# Side-chain replacements in a nanobody against a Selenomonadales cytotoxin

The target was a cytotoxin from Selenomonadales, or possibly one domain of it.

Target sequence: MPKISRSDKFIKELRKLVGKGVLTIEQVEKFLRLIEENPRHPSLRIKKIQGTADIFEASVNMSVRVSFQYIKPDTVYLRNIGEHDMTLKRP

Starting nanobody, numbered sequentially along the chain: QVQLVESGGGLVQAGGSLRLACIASGRTDSLKAEAWFRQAPGKEREFVAAIALLIEYTYYGESVKGRFTISRDNAKNTVYLQMNRLKPEDTAVYFCAARPPRYFRGTNESKYSFWGQGTQVTVSS

A model of the two together, with the target as the first chain:
């Protein structure tokens, strides 16, 4: 299982999205569990972000996305979380 | 392989405050949550508060919400429970607990694998 780390910006963004009501903590907890235990689960819809060498995007719910990187040897680094268009602008 | 040591308990007057600390040592990099539970004489152990470490999200039991605050100092591997406006019914042994990999909401004591020895808090009227 990968280790998961995250930026401080990710936490600030997460708090804002939860406060807006577009994201629940339960959805975040499910997302984190899938990344650790079943990263090929279809609901994650993992894909590489165009124009980047090593930044990927996953879905948390219908509207909310996480950008992340794989860091050797075993870490998934969560960079940003936001509504779909925002994660593409700030991967 | 995780050891938890509580401190900060004692005797305090109703309306007063205490801060409990729980220092974690050992293989703490695998922990996903830390929590406080309490047990009064003749009662079942009761959930007090928890913090999900990665996302820094906090959970509170209804009887302490608004009065108690859980927080963490990552540099010291220490979780704190700030207890304000204490009441005689807060009198209990307070236990620090921690759990390994799982991102479930952790209000059920059966989800916690590591436990401290407990620290007595007594609130006099």
């Amino acid at each position: 299982m990968p280790k998961i780390s995250r930026s401080d910006k990710f936490i600030k963004e997460l708090r804002k999205l939860v406060g807006k009501g577009v994201l629940t903590i339960e959805q975040v907890e499910k997302f984190l569990r899938l990344i650790e235990e079943n990263p090929r689960h279809p609901s994650l819809r993992i894909k590489k972000i165009q124009g980047t060498a090593d930044i990927f995007e996953a879905s948390v719910n219908m509207s909310v996305r996480v950008s992340f990187q794989y860091i050797k040897p075993d870490t998934v680094y969560l960079r940003n979380i936001g509504e779909h268009d925002m994660t593409l602008k700030r991967p | 392989q995780v050891q938890l040591v509580e401190s900060g308990g004692g005797l305090v007057q109703a309306g007063g405050s205490l801060r409990l600390a729980c220092i974690a040592s050992g293989r703490t990099d695998s922990l996903k949550a830390e929590a406080w539970f309490r047990q009064a004489p003749g009662k079942e152990r009761e959930f007090v508060a928890a913090i999900a470490l990665l996302i820094e999200y906090t959970y509170y039991g209804e009887s302490v919400k608004g009065r108690f605050t859980i927080s963490r100092d990552n540099a010291k591997n220490t979780v704190y429970l700030q207890m304000n406006r204490l009441k005689p019914e807060d009198t209990a042994v307070y236990f620090c607990a921690a759990r390994p990999p799982r991102y479930f909401r952790g209000t059920n004591e059966s989800k916690y694998s590591f436990w401290g020895q407990g620290t007595q808090v007594t609130v006099s009227s």

All structures and changes in binding reported here were predicted by computation, and none was measured.

1. The outcome of Y57->R was a predicted loss of binding relative to the starting design. Y57, in the binder's CDR2, had rested against I25 on a target helix. The arginine design could not be placed reliably, so its contacts were unknown. A flexible, charged side chain was probably a poor substitute for an aromatic ring beside this nonpolar residue. The starting design remained the current lead.

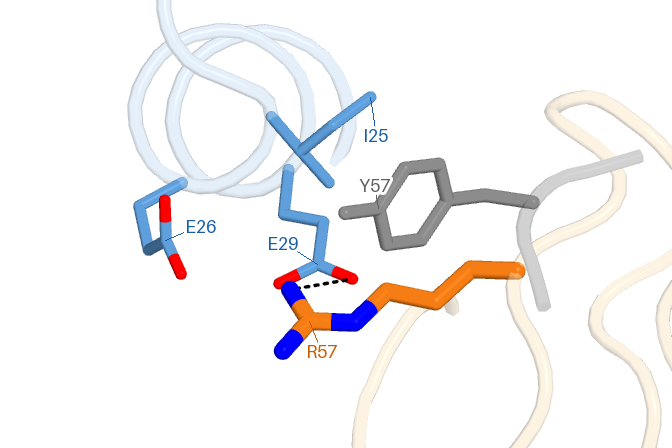
Y57->R near target I25, E26 and E29, with the old side chain gray, the new one orange and target residues blue. Throughout, dashed lines are the polar contacts of just the one model drawn; the text counts only contacts that most of the models share.

2. Predicted binding after I55->M + Y59->N, both in CDR2, was weaker. I55 had lain against a hydrophobic patch formed by target L14, I25 and V28, while Y59 had hydrogen-bonded to target E29. No dependable binding geometry emerged. Methionine is nonpolar but longer and more flexible than isoleucine, and asparagine has less reach than tyrosine. This design alone could not apportion the loss, and both replacements were dropped.

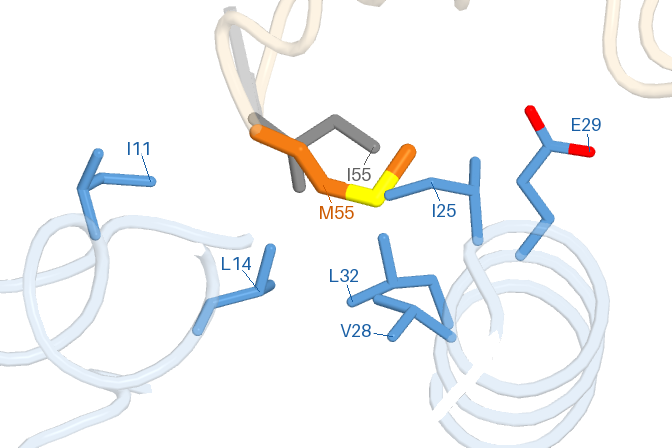
I55->M with target I11, L14, I25, V28, E29 and L32.

3. Introducing I55->A greatly lowered predicted binding, and the lead was unchanged. Alanine left only a methyl group where isoleucine had met target L14, I25 and V28, and the model no longer settled on a trustworthy complex. So large a loss from a single truncation suggested that filling this patch helped anchor the binder.

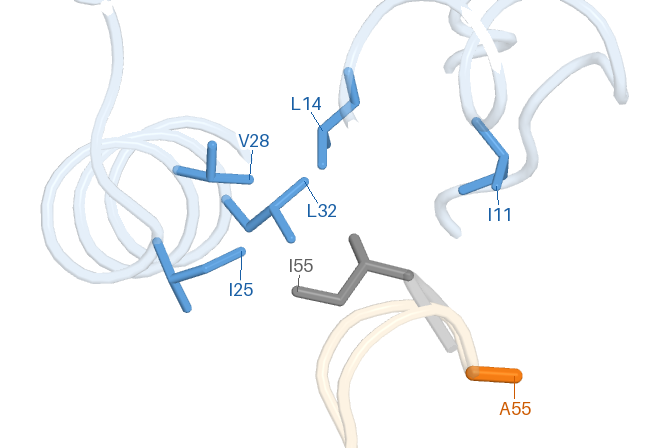
I55->A laid onto the earlier design's pose, with target I11, L14, I25, V28 and L32.

4. Y103->H, applied to CDR3, yielded a binder predicted to be about equivalent to the current lead. The tyrosine had leaned on target E29 and L32, whereas the smaller, more polar histidine only grazed target R33. The tyrosine's contacts thus appeared to contribute little in this setting. Histidine offered no advantage and was not adopted.

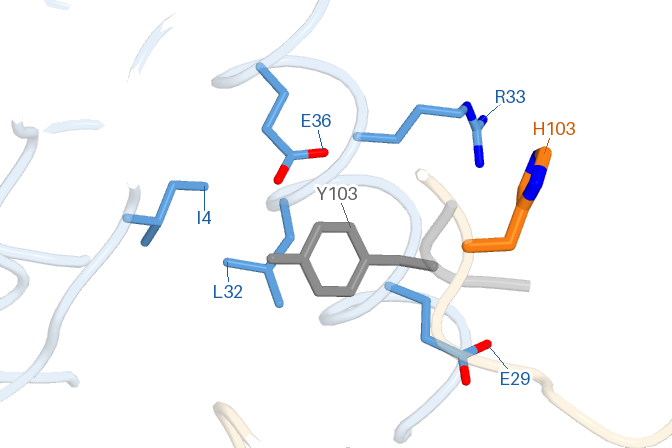
Y103->H with target I4, E29, L32, R33 and E36.

5. Variant Y59->N was classed as affinity-preserving in the prediction and was not kept. The hydrogen bond to target E29 disappeared, and asparagine found no lasting partner. The bond was evidently dispensable, perhaps because water could satisfy the glutamate equally well. This pointed to I55->M as the likelier cause of the loss in design 2.

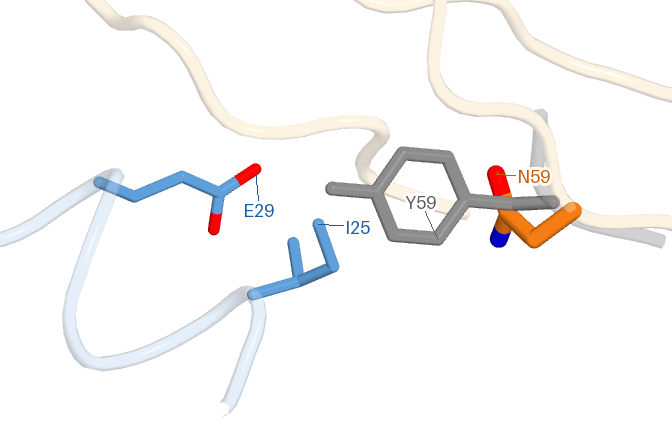
Y59->N with target I25 and E29.

6. The outcome of L54->I + R105->Y was no real change in predicted binding. In CDR2, L54 had touched I4, S5 and R6 on a target strand, as well as target L32. Isoleucine kept only the I4 contact and a backbone hydrogen bond to R6. In CDR3, position 105 traded a salt bridge with target E26 for packing against target E29, and binder F104 reached target L32. Gains and losses may have cancelled, and the lead stood.

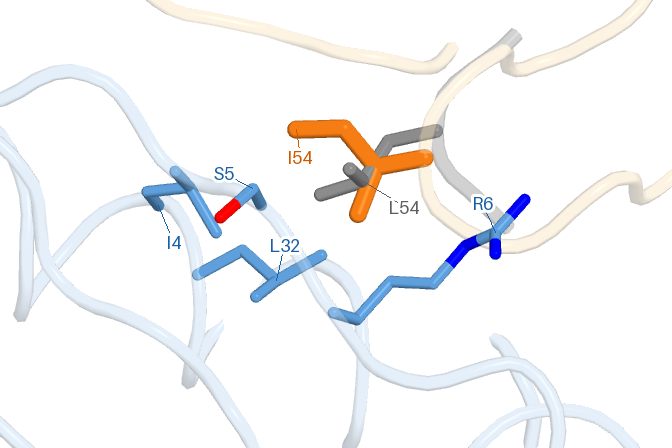
L54->I with target I4, S5, R6 and L32.

7. Computed binding after Y103->V + F104->W was about the same. Valine gave up the tyrosine's contacts with target E29 and L32. Tryptophan, replacing a phenylalanine that had touched only target R33, spread across target E29, L32, R33 and E36. Coverage of this helix seemed simply to have passed from one CDR3 residue to its neighbour. Neither replacement was carried forward.

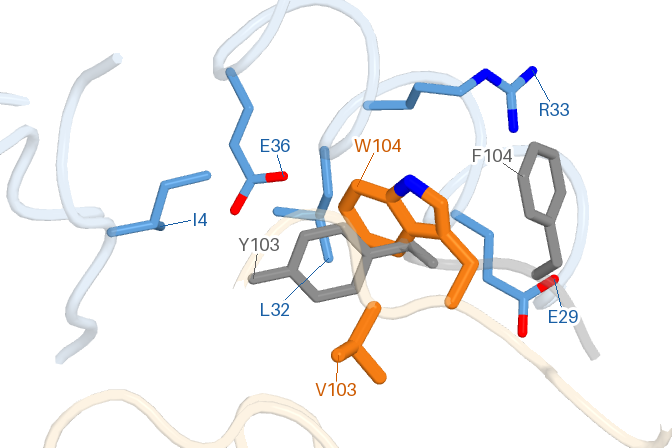
Y103->V + F104->W with target I4, E29, L32, R33 and E36.

8. Introducing L54->I + E56->G lowered predicted binding, and the pair was discarded. Binder E56 had formed salt bridges with target R6 and R15, and the new complex was too uncertain to interpret. Since L54->I had been tolerated in design 6, albeit with a different partner, suspicion fell on the glycine. It removed the charge complementing both arginines and may also have loosened CDR2.

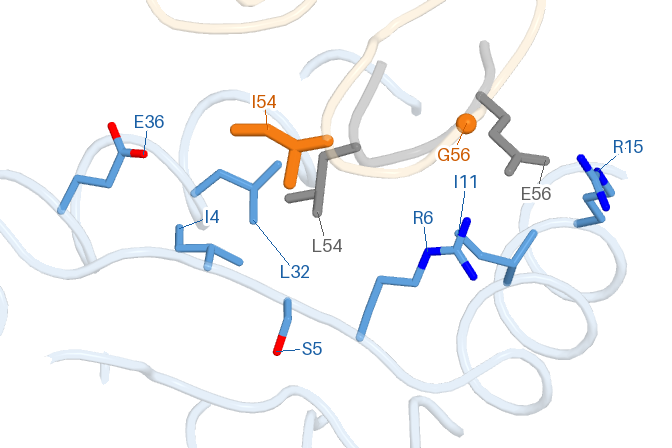
L54->I + E56->G with target I4, S5, R6, I11, R15, L32 and E36.

9. P101->R + F104->T, applied to CDR3, yielded a predicted tighter binder, which became the current lead. The proline had only brushed target M1, and the arginine made no persistent contact. Threonine retained just a trace of the phenylalanine's contact with target R33, while binder Y103 newly reached target I4. These contacts did not readily explain the gain. Removing a proline and a bulky ring may have let the loop settle differently, but neither replacement was tested alone.

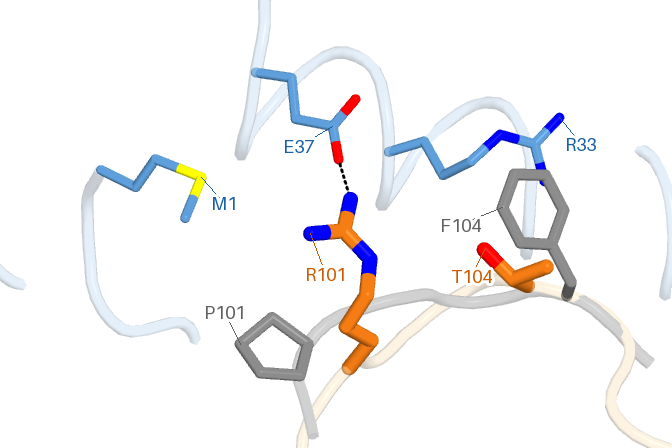
P101->R + F104->T with target M1, R33 and E37.

10. Variant L54->G + R102->W was classed as affinity-preserving in the prediction and did not displace the lead. Glycine kept only faint contact with target I4, S5 and R6. In CDR3, where R102 had scarcely reached target E36, tryptophan lay across target E29, L32 and R33. The binder shifted: its I55 took over the backbone hydrogen bond to target R6, and its E56 lost the salt bridge to target R15. A useful ring at 102 may have offset a cost at 54.

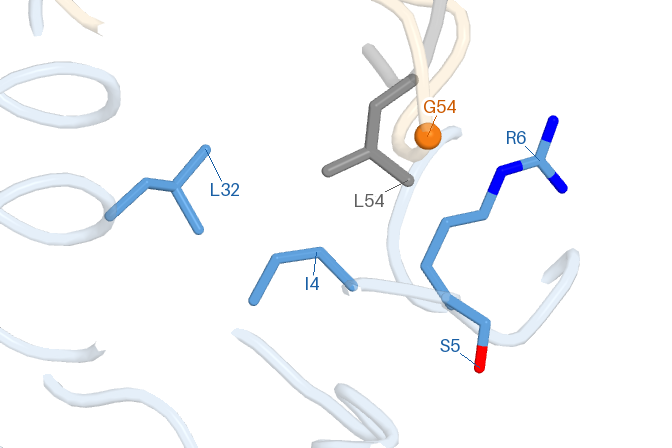
L54->G with target I4, S5, R6 and L32.

11. The outcome of L54->N + Y103->F was a predicted loss of binding, so the lead was retained. Polar asparagine gave up the leucine's hold on the target strand and only skimmed target I4 and E36. In the lead, Y103 had contacted target I4, L32, R33 and E36, but phenylalanine lay against target I25, V28 and E29 as the binder moved. The links from binder E56 to target R15 and binder Y59 to target E29 broke. The rearranged interface was apparently poorer, though neither replacement could be singled out.

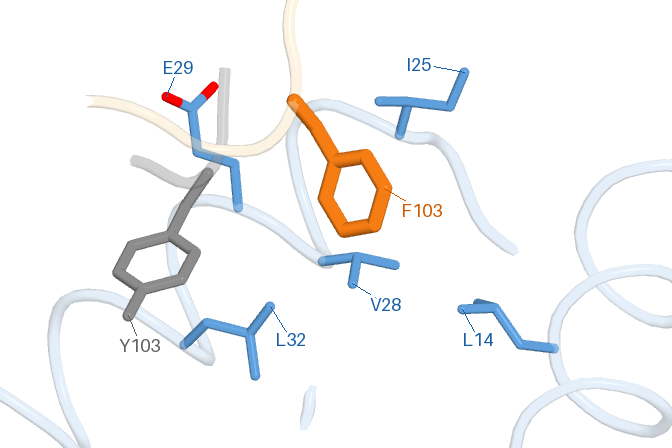
Y103->F, with the old binder laid onto the new pose, beside target L14, I25, V28, E29 and L32.

12. Modelled binding after I55->F + R105->N was weaker, and both replacements were set aside. Phenylalanine kept the isoleucine's contact with target V28, left I25, and reached I11 and L32. Next to it, binder E56 lost its salt bridges to target R6 and R15, suggesting that the large ring had disturbed CDR2. Asparagine at 105 gave up the salt bridge to target E26 and, unlike the tyrosine of design 6, supplied no substitute contact.

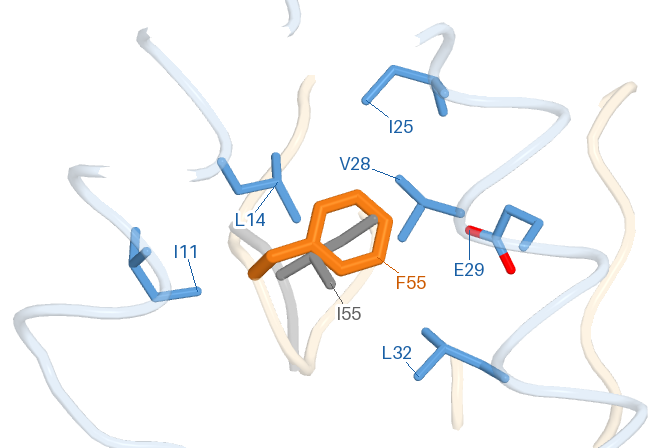
I55->F with target I11, L14, I25, V28, E29 and L32.

13. Introducing I55->E + Y59->N greatly lowered predicted binding, leaving the lead in place. Glutamate abandoned the isoleucine's contacts with target I25 and V28 and made only a backbone hydrogen bond to target R6. The binder slipped, its L53 replacing L54 against the target strand, and N59 again lacked a partner. Because Y59->N had been harmless in design 5, the probable cause was a charge, costly to strip of water, facing the hydrophobic patch.

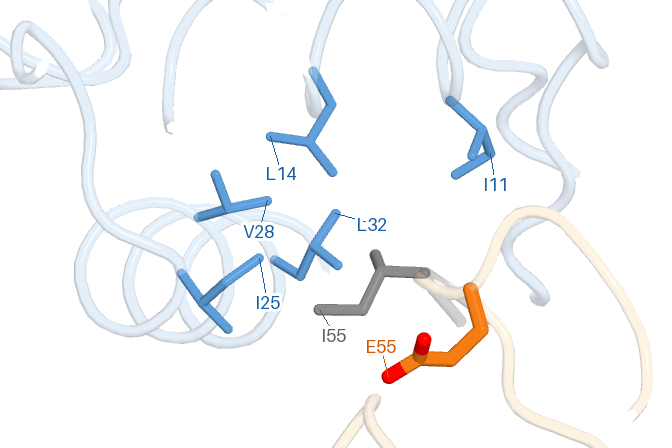
I55->E with target I11, L14, I25, V28 and L32.

14. R102->F, applied alone, yielded a binder predicted to be much tighter, and it became the current lead. Where arginine had merely grazed target E36, phenylalanine nestled against target I4, L32, R33 and E36, and its backbone hydrogen-bonded to E36. It took over surface previously covered by binder Y103, while binder I55 regained contact with target L14. The ring probably suited this site because it could bury I4 and L32 together with the nonpolar stems of the charged residues, consistent with the tryptophan of design 10.

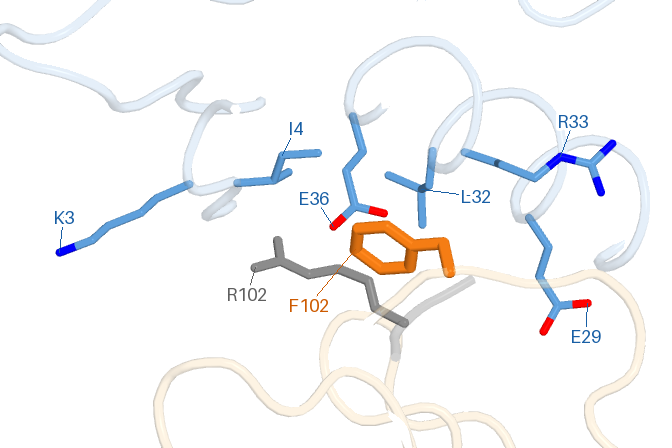
R102->F with target K3, I4, E29, L32, R33 and E36.

15. Variant Y103->T + T107->Y was classed as affinity-enhancing in the prediction and took over as the current lead. Y103 had by then been only lightly touching target E29, to which threonine formed a backbone hydrogen bond. Position 107, also in CDR3, made no stable target contact before or after. Binder R99 gained a salt bridge to target E29, and binder Y57 reached target V18. These gains apparently outweighed lost hydrogen bonds from Y59 and F102 and the approach of binder R101 to the like-charged target R33. The credit could not be divided between the replacements.

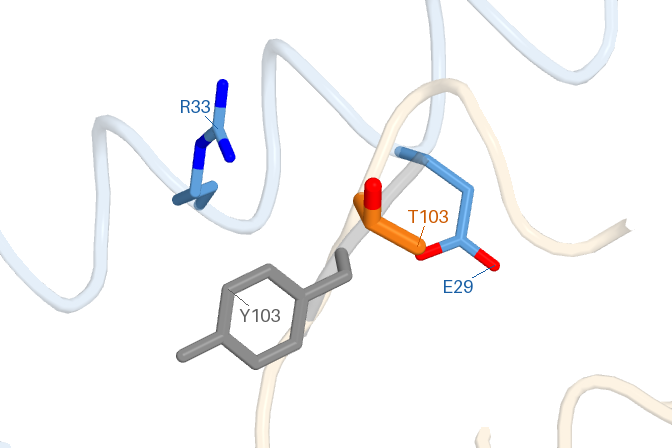
Y103->T with target E29 and R33.

16. The outcome of I55->V + R101->L was no real change in predicted binding, and neither was adopted. Isoleucine had been touching target I11, L14, I25 and V28, whereas valine held only L14, with binder E56 picking up I11. Leucine at 101 gave up a salt bridge to target E37 but also ended the repulsion with target R33. Valine, being branched and nonpolar like isoleucine, may have been an adequate substitute, although the change at 101 could have masked a cost.

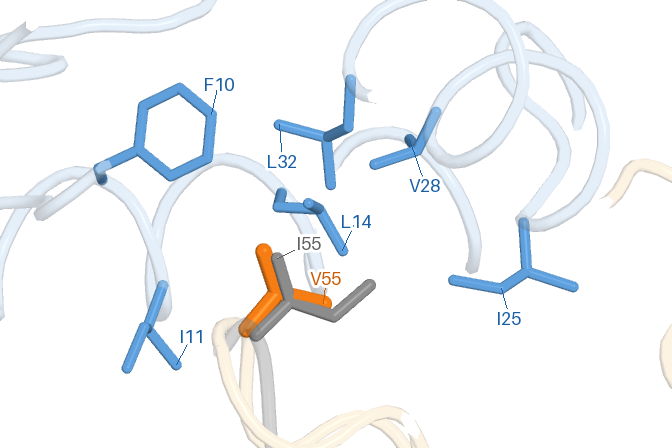
I55->V with target F10, I11, L14, I25, V28 and L32.

17. Predicted binding after E34->M + F102->Y was about the same, and the lead was kept. Position 34, in CDR1, did not engage the target consistently with either side chain. Tyrosine preserved the phenylalanine's contacts with target E29, L32, R33 and E36 but lost I4. The site appeared to accept the added hydroxyl without rewarding it.

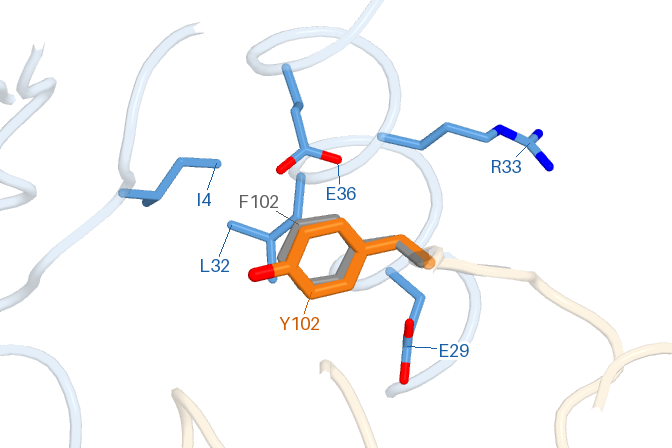
F102->Y with target I4, E29, L32, R33 and E36.

The best design overall was design 15, which carried P101->R + R102->F + Y103->T + F104->T + T107->Y, all in CDR3. Its interface was modelled with confidence, and it was predicted to bind far better than the starting nanobody.

Final sequence: QVQLVESGGGLVQAGGSLRLACIASGRTDSLKAEAWFRQAPGKEREFVAAIALLIEYTYYGESVKGRFTISRDNAKNTVYLQMNRLKPEDTAVYFCAARPRFTTRGYNESKYSFWGQGTQVTVSS

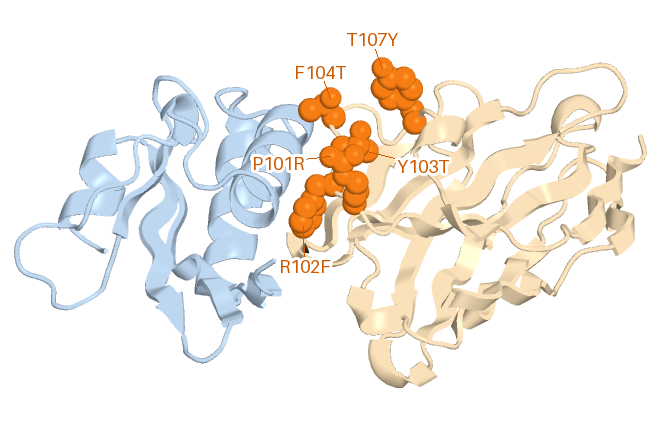
The whole final complex, with the target pale blue, the binder pale orange and side chains that differ from the start as orange spheres.

The predictions favored a binder with a nonpolar anchor in each of two loops. In CDR2, position 55 called for a medium-sized, branched side chain against target I11, L14, I25 and V28, with isoleucine best supported and valine possibly tolerated. In CDR3, position 102 called for an aromatic ring over target I4, L32 and the stems of E29, R33 and E36. Phenylalanine there gave the clearest gain, and tyrosine appeared comparable.

Around these anchors, the favored binder had L54 along the target strand, an acidic E56 between target R6 and R15, and an aromatic Y57 against target V18 and I25. Binder K32, R99 and R101 paired with target E36, E29 and E37, respectively, although the first two were never varied and the last seemed replaceable. Small threonines at 103 and 104 accompanied the gains, while the hydrogen bond from Y59 was expendable.

The predictions argued most strongly against alanine or a negative charge at binder position 55, and against arginine at 57. On the less direct evidence of paired replacements, they also disfavored methionine or phenylalanine at 55, glycine at 56, and possibly asparagine at 54.